Interviewer: What is the target, and where does the binder sit?

Designer: The target is GlbO, a group 2 truncated hemoglobin. A 66-residue helical minibinder lies against a site formed by several of its helices and neighbouring loops. Every structure and outcome here is computed, not measured.

Interviewer: The target sequence is: MAAVTGESGNSPDPSPRSFYKEIGGAETFRRLTEVFYTEVAKDEVLRPLYPEEDLGPAERRLRMFLEQYWGGPRTYSDERGHPRLRMRHTPYRVGPIERDAWLRCMHTAIAAIDDETLDPPHRQALVDYMEMAAQSMMNSPI

The starting binder, our first reference, is: MLTRPERAVAEARRLYAEDPDRQRAEVRRYEANPGAFTGEERLVMIAYRFVVAIYDGDFEVLVFFQ

Computed backbone of the complex, before any changes:
Amino acid sequence: MAAVTGESGNSPDPSPRSFYKEIGGAETFRRLTEVFYTEVAKDEVLRPLYPEEDLGPAERRLRMFLEQYWGGPRTYSDERGHPRLRMRHTPYRVGPIERDAWLRCMHTAIAAIDDETLDPPHRQALVDYMEMAAQSMMNSPI
Amino acid sequence: MLTRPERAVAEARRLYAEDPDRQRAEVRRYEANPGAFTGEERLVMIAYRFVVAIYDGDFEVLVFFQ
Repeated sequence: MAAVTGESGNSPDPSPRSFYKEIGGAETFRRLTEVFYTEVAKDEVLRPLYPEEDLGPAERRLRMFLEQYWGGPRTYSDERGHPRLRMRHTPYRVGPIERDAWLRCMHTAIAAIDDETLDPPHRQALVDYMEMAAQSMMNSPI
Repeated sequence: MLTRPERAVAEARRLYAEDPDRQRAEVRRYEANPGAFTGEERLVMIAYRFVVAIYDGDFEVLVFFQ
């Protein structure tokens, strides 16, 4: 065992990217978004908000975003670019009914990942994040 | 009566108006070690992060509902 003694004692491991790897990386986010959009496709509240027949592009965008947020590859930033954000207009209004439906689908998706992959502290962190995301989007001025 | 997420987001919006630099510093502290925050502290930090992103225009929040 080769140890880098001079660095190990001075650096806590604060990196958000360890979260991504600790919960199984790309495979976990693939499964999460797969289950989420399977539920969205069946959901009477959310389904009408997505006019496309194919939810695959939406699934890919959310997967890439979440991967990057939790410390994975920066694919989302590389493909989306900043200038286009100001030109986009979502057709969706997010009220309490839509927030709750979204969270119902997301809770189902999170529950589909076993405890071996998402141990309780990481599972709770992911749940907390998703609850705040849905609440923050509701009635957002933007 | 507001839920915990509602209170956390409202608090985050209020702090952004009053002291966004402090809020950004708290967000960086959370990002450095997210696992150290539990319960309501974690909710507040996540809300701080979302609100900063939204109001700074740096966050592509529409991906959650595109």

What does F50N do?

Designer: Predicted affinity decreases sharply. In the reference, F50 on binder helix 3 rests against target Y129, M132, A133 and S136. The mutant has no reliable pose, probably because a small, polar asparagine cannot cover that largely nonpolar patch.

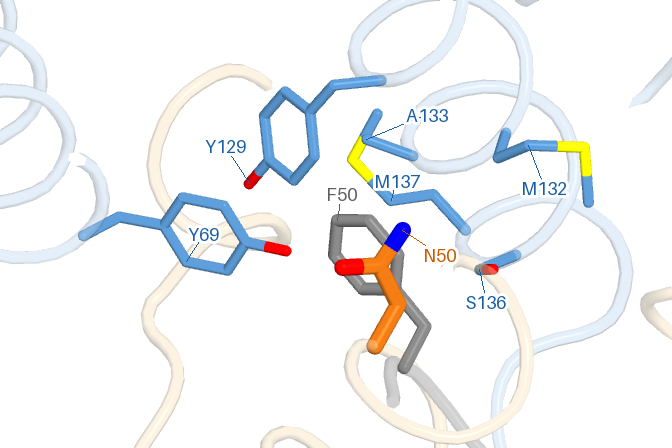
F50N near target Y129, M132 and S136, with the old side chain gray, the new one orange and target residues blue. These views use one predicted model apiece and draw its polar contacts as dashes; the text counts only contacts that most of the models share.

Interviewer: And P5M+E6W+F59L?

Designer: The combination is predicted to be very damaging. On binder helix 1, P5 touches target M132 and Q135, and E6 forms a salt bridge with target R99; binder F59 has no steady partner. Tryptophan cannot keep that bridge, but the mutant's placement is uncertain and no single edit can be blamed.

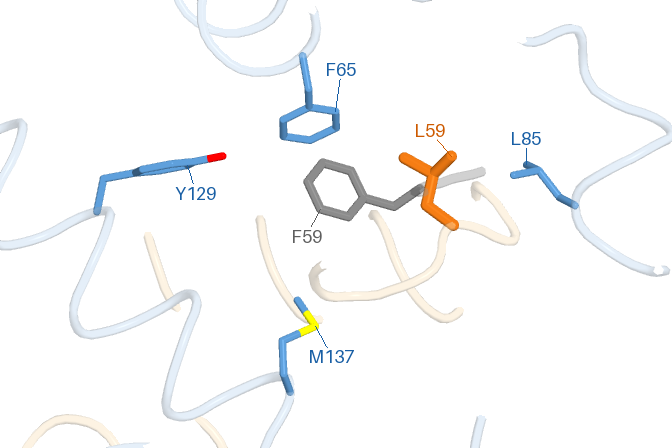
F59L overlaid on the reference pose, with target F65, L85, Y129 and M137.

Interviewer: What about R13M+R42E+I54V?

Designer: Predicted affinity decreases steeply, and no convincing complex emerges. Binder R13 normally hydrogen-bonds to the backbone of target S136, binder I54 leans on that serine, and binder R42 pairs with target D128. Putting glutamate opposite aspartate may cause repulsion, though the other edits could also contribute.

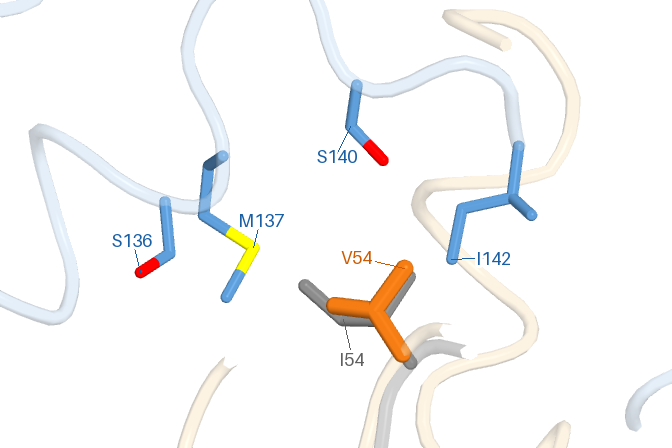
I54V overlaid on the reference pose, with target S136, M137 and I142.

Interviewer: How does F65L fare?

Designer: It is predicted to be severely damaging. Binder F65, on helix 4, sits among target Y92, V94, W102 and M137. Leucine yields no dependable pose, suggesting that this pocket needs the ring's size or flatness as well as its hydrophobicity.

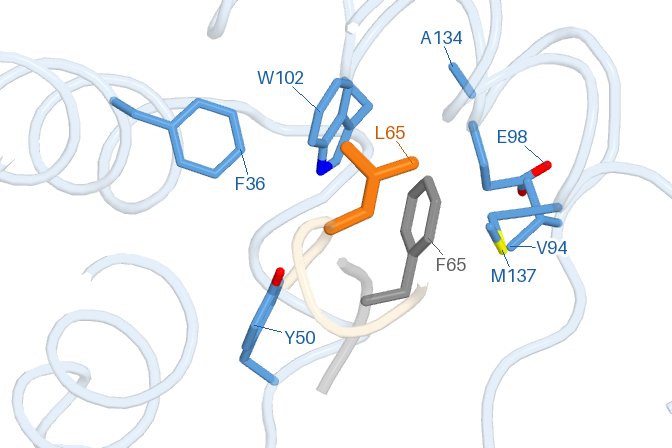
F65L overlaid on the reference pose, with target V94, W102 and M137.

Interviewer: And V63I?

Designer: Predicted affinity decreases. V63 on binder helix 4 fits against target R61, L62, F65 and Y76. Isoleucine adds just one carbon, yet the binder's position becomes uncertain, so space may be tight.

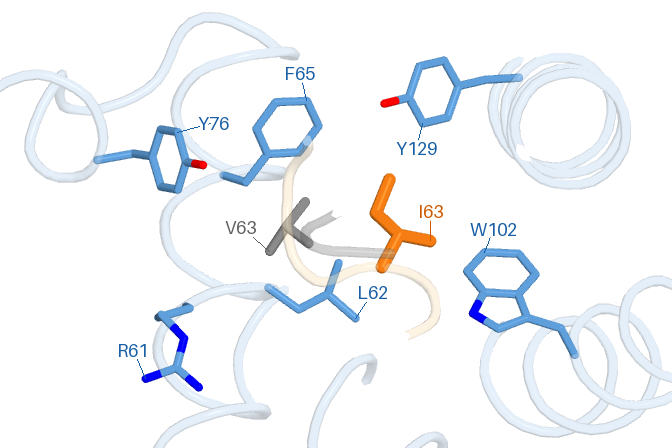
V63I beside target R61, L62, F65 and Y76.

Interviewer: What happens with V61L?

Designer: There is a large decrease in predicted affinity. Binder V61, on the same helix, touches target M137. The mutant cannot be placed reliably; perhaps the longer leucine stops the helix from seating.

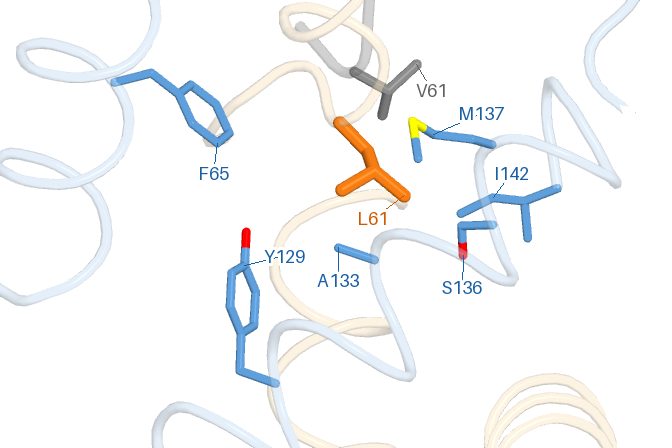
V61L near target A133, S136 and M137.

Interviewer: How about I46V+A47Y+L62A?

Designer: Together they are predicted to be highly damaging. I46 on binder helix 3 meets target D128, Y129 and M132. Binder A47 only grazes target M132, as binder L62 does target R88 and T90. Lost packing or tyrosine's bulk could explain why the mutant has no clear pose.

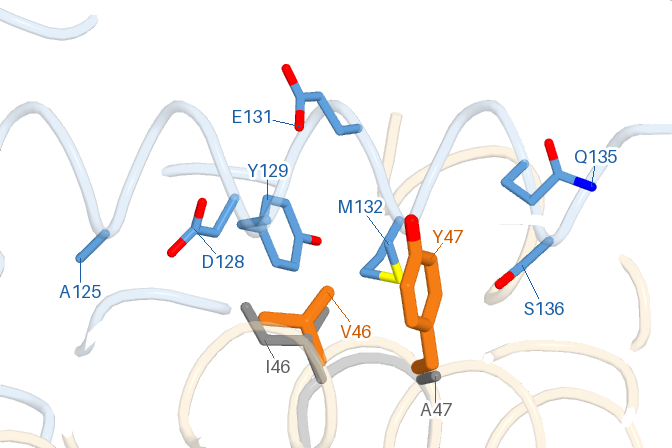
I46V+A47Y overlaid on the reference pose, with target D128, Y129 and M132.

Interviewer: And I46Q alone?

Designer: Predicted affinity decreases greatly, again without a trustworthy pose. A polar amide probably makes a poor substitute for isoleucine against the ring of target Y129 and the side chain of target M132.

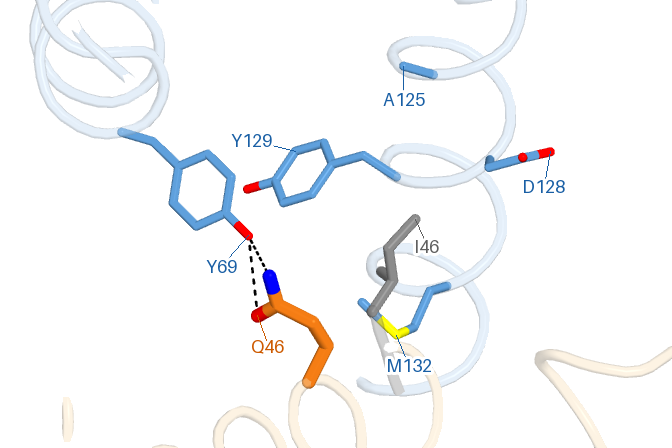
I46Q beside target D128, Y129 and M132.

Interviewer: What does Q66F do?

Designer: Predicted affinity increases greatly, and this mutant becomes the reference. The binder's terminal Q66 only brushes the target, whereas phenylalanine lies against target P51 and M87 and makes a backbone hydrogen bond to target R61. That plausibly anchors a loose end. Binder helix 1 also adjusts, with A8 reaching target M132 as P5 leaves it.

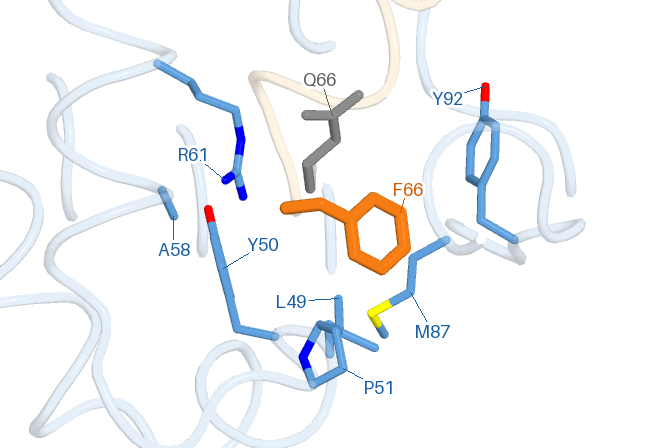
Q66F among target P51, R61 and M87.

Interviewer: What about E60S?

Designer: It is predicted to be damaging, so the reference stands. Here E60 on binder helix 4 touches target F65 and forms a salt bridge with target R80. Serine still hydrogen-bonds to that arginine, but a neutral hydroxyl may not make up for the charge pair. Binder F64 also loses a backbone hydrogen bond to target Y50.

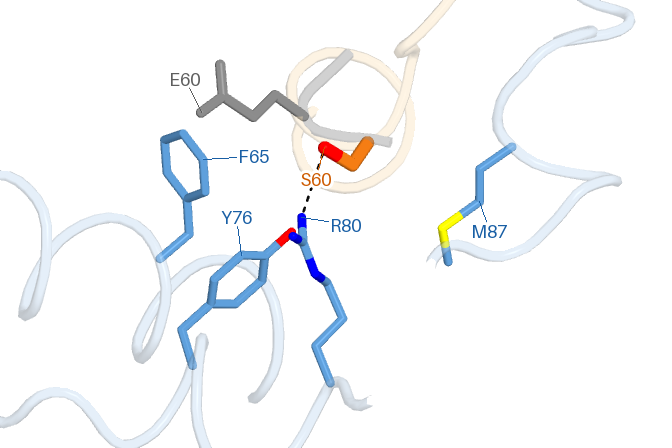
E60S with target F65, Y76 and R80.

Interviewer: And L43Y+F59E+F66Q?

Designer: This set is predicted to be advantageous and becomes the reference, undoing Q66F. Y43 on binder helix 3 keeps leucine's contacts with target D128 and M132. Binder position 59 trades packing against target R88 for a salt bridge with target R86. The restored Q66 now hydrogen-bonds to target R61 and, through backbone, target Y50, while touching target M87. The new polar contacts may help, but no edit can be credited alone.

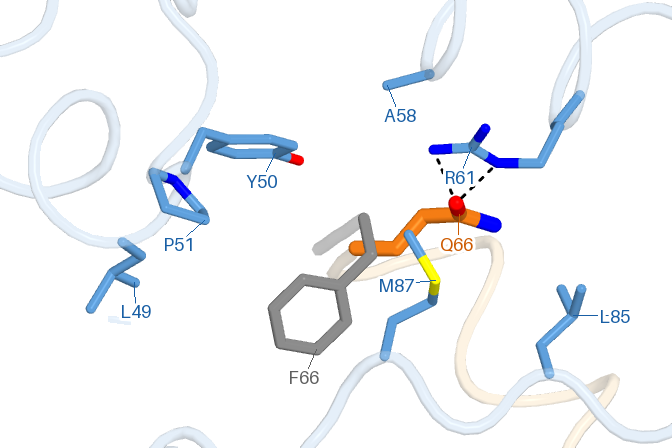
F66Q among target Y50, R61 and M87.

Interviewer: How does R4M fare?

Designer: Predicted affinity decreases sharply. R4 on binder helix 1 only skims target D128, and methionine only skims target M132. Elsewhere some contacts form and others break, including binder V9's with target M132. The contacts don't explain so large an effect.

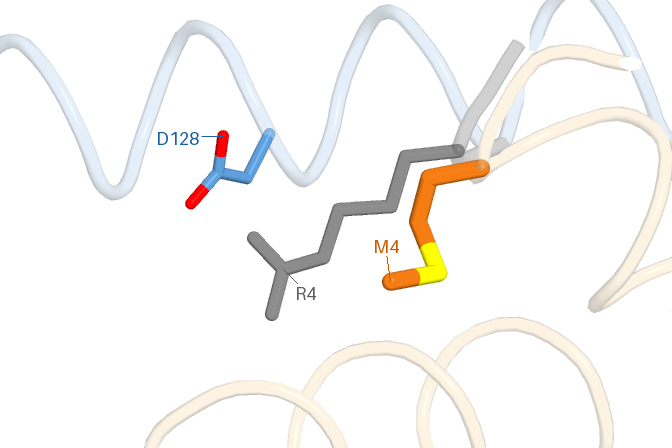
R4M near target D128.

Interviewer: What happens with V63L?

Designer: The edit is predicted to be very damaging. Leucine keeps target R61 and F65 but exchanges target L62 for Y76, and binder P34, G39 and R42 lose contacts with the target's N-terminal loop. Taken with V63I, this suggests that anything larger than valine unsettles the fit.

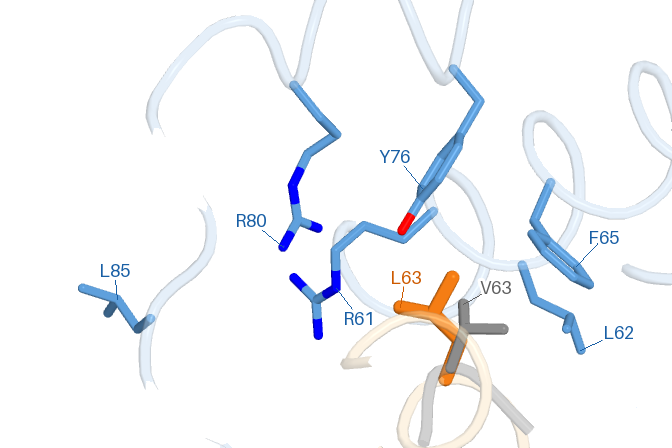
V63L beside target R61, L62, F65 and Y76.

Interviewer: And G35H+T38I+E60N?

Designer: Predicted affinity decreases greatly. In a binder loop, position 35 has no steady contact before or after, while position 38 loses its faint touch on target S11, P12 and D13. Binder N60 keeps target F65 but loses Y76. The whole pose shifts, possibly because replacing flexible glycine reshapes the loop, though the edits can't be separated.

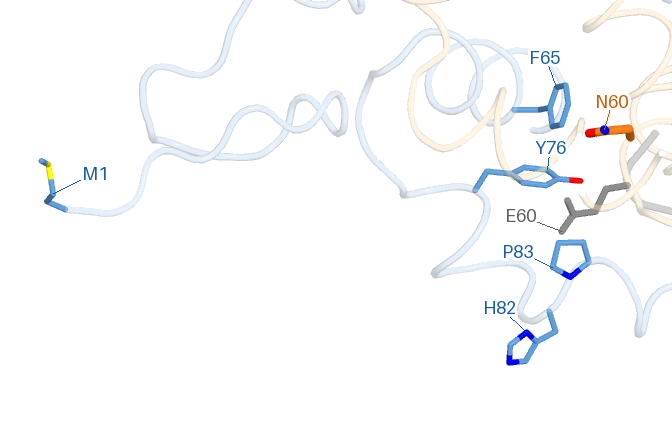
E60N with target F65, Y76 and H82.

Interviewer: What does E60S do in the current reference?

Designer: Predicted affinity increases, and the edit is carried forward. Serine keeps glutamate's packing against target F65 and Y76, while binder L62 gains target M87 and binder V63 gains target Y76. In this reference E60 has no salt bridge with target R80 to lose, which may be why the same edit now goes the other way.

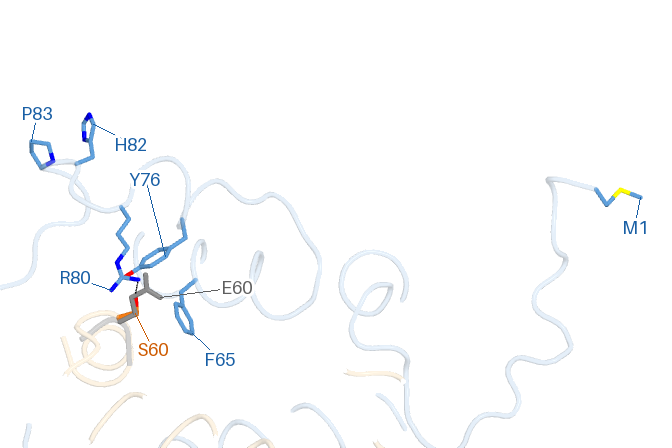
E60S with target F65, Y76, R80 and H82.

Interviewer: How about F64N?

Designer: It is predicted to be severely damaging. F64 on binder helix 4 nestles among target L62, F65, L66, W102, Y129 and A133, with a backbone hydrogen bond to that tryptophan. Asparagine gives no reliable pose, presumably because it leaves this hydrophobic pocket underfilled.

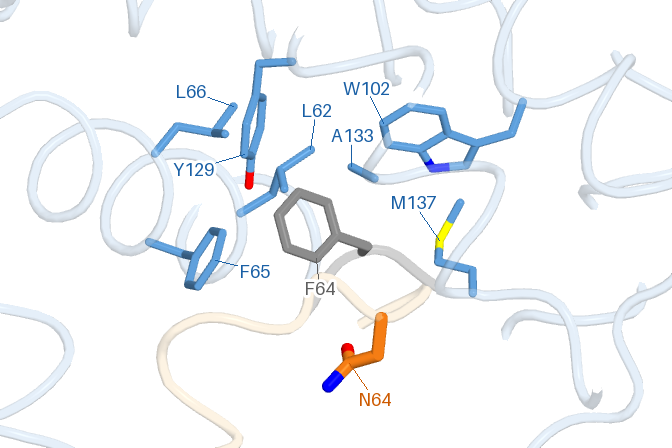
F64N among target L62, F65, L66, W102 and Y129.

Interviewer: Which design is best overall?

Designer: The one carrying L43Y+F59E+E60S, with a confidently modelled interface and predicted affinity far above the start: MLTRPERAVAEARRLYAEDPDRQRAEVRRYEANPGAFTGEERYVMIAYRFVVAIYDGDESVLVFFQ

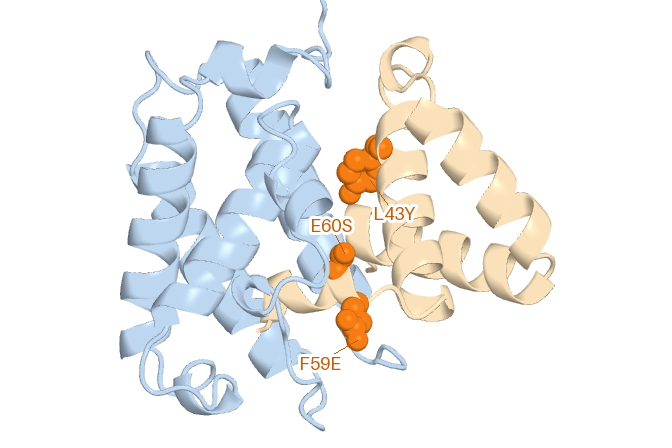
The final complex, with the target pale blue, the binder pale orange and the side chains of L43Y+F59E+E60S as orange spheres.

Interviewer: So what does this target want from a binder?

Designer: The predictions favor a hydrophobic core on binder helices 3 and 4: aromatic rings at 50, 64 and 65, isoleucine at 46, and compact valines at 61 and 63. Around it, they favor keeping binder R4, having tyrosine at 43 together with glutamate at 59, and serine at 60 where no salt bridge is sacrificed. Position 66 can take phenylalanine or glutamine, depending on the rest of the binder. They argue against polar amides at 46, 50 or 64, losing the ring at 65, and extra bulk at 61 or 63.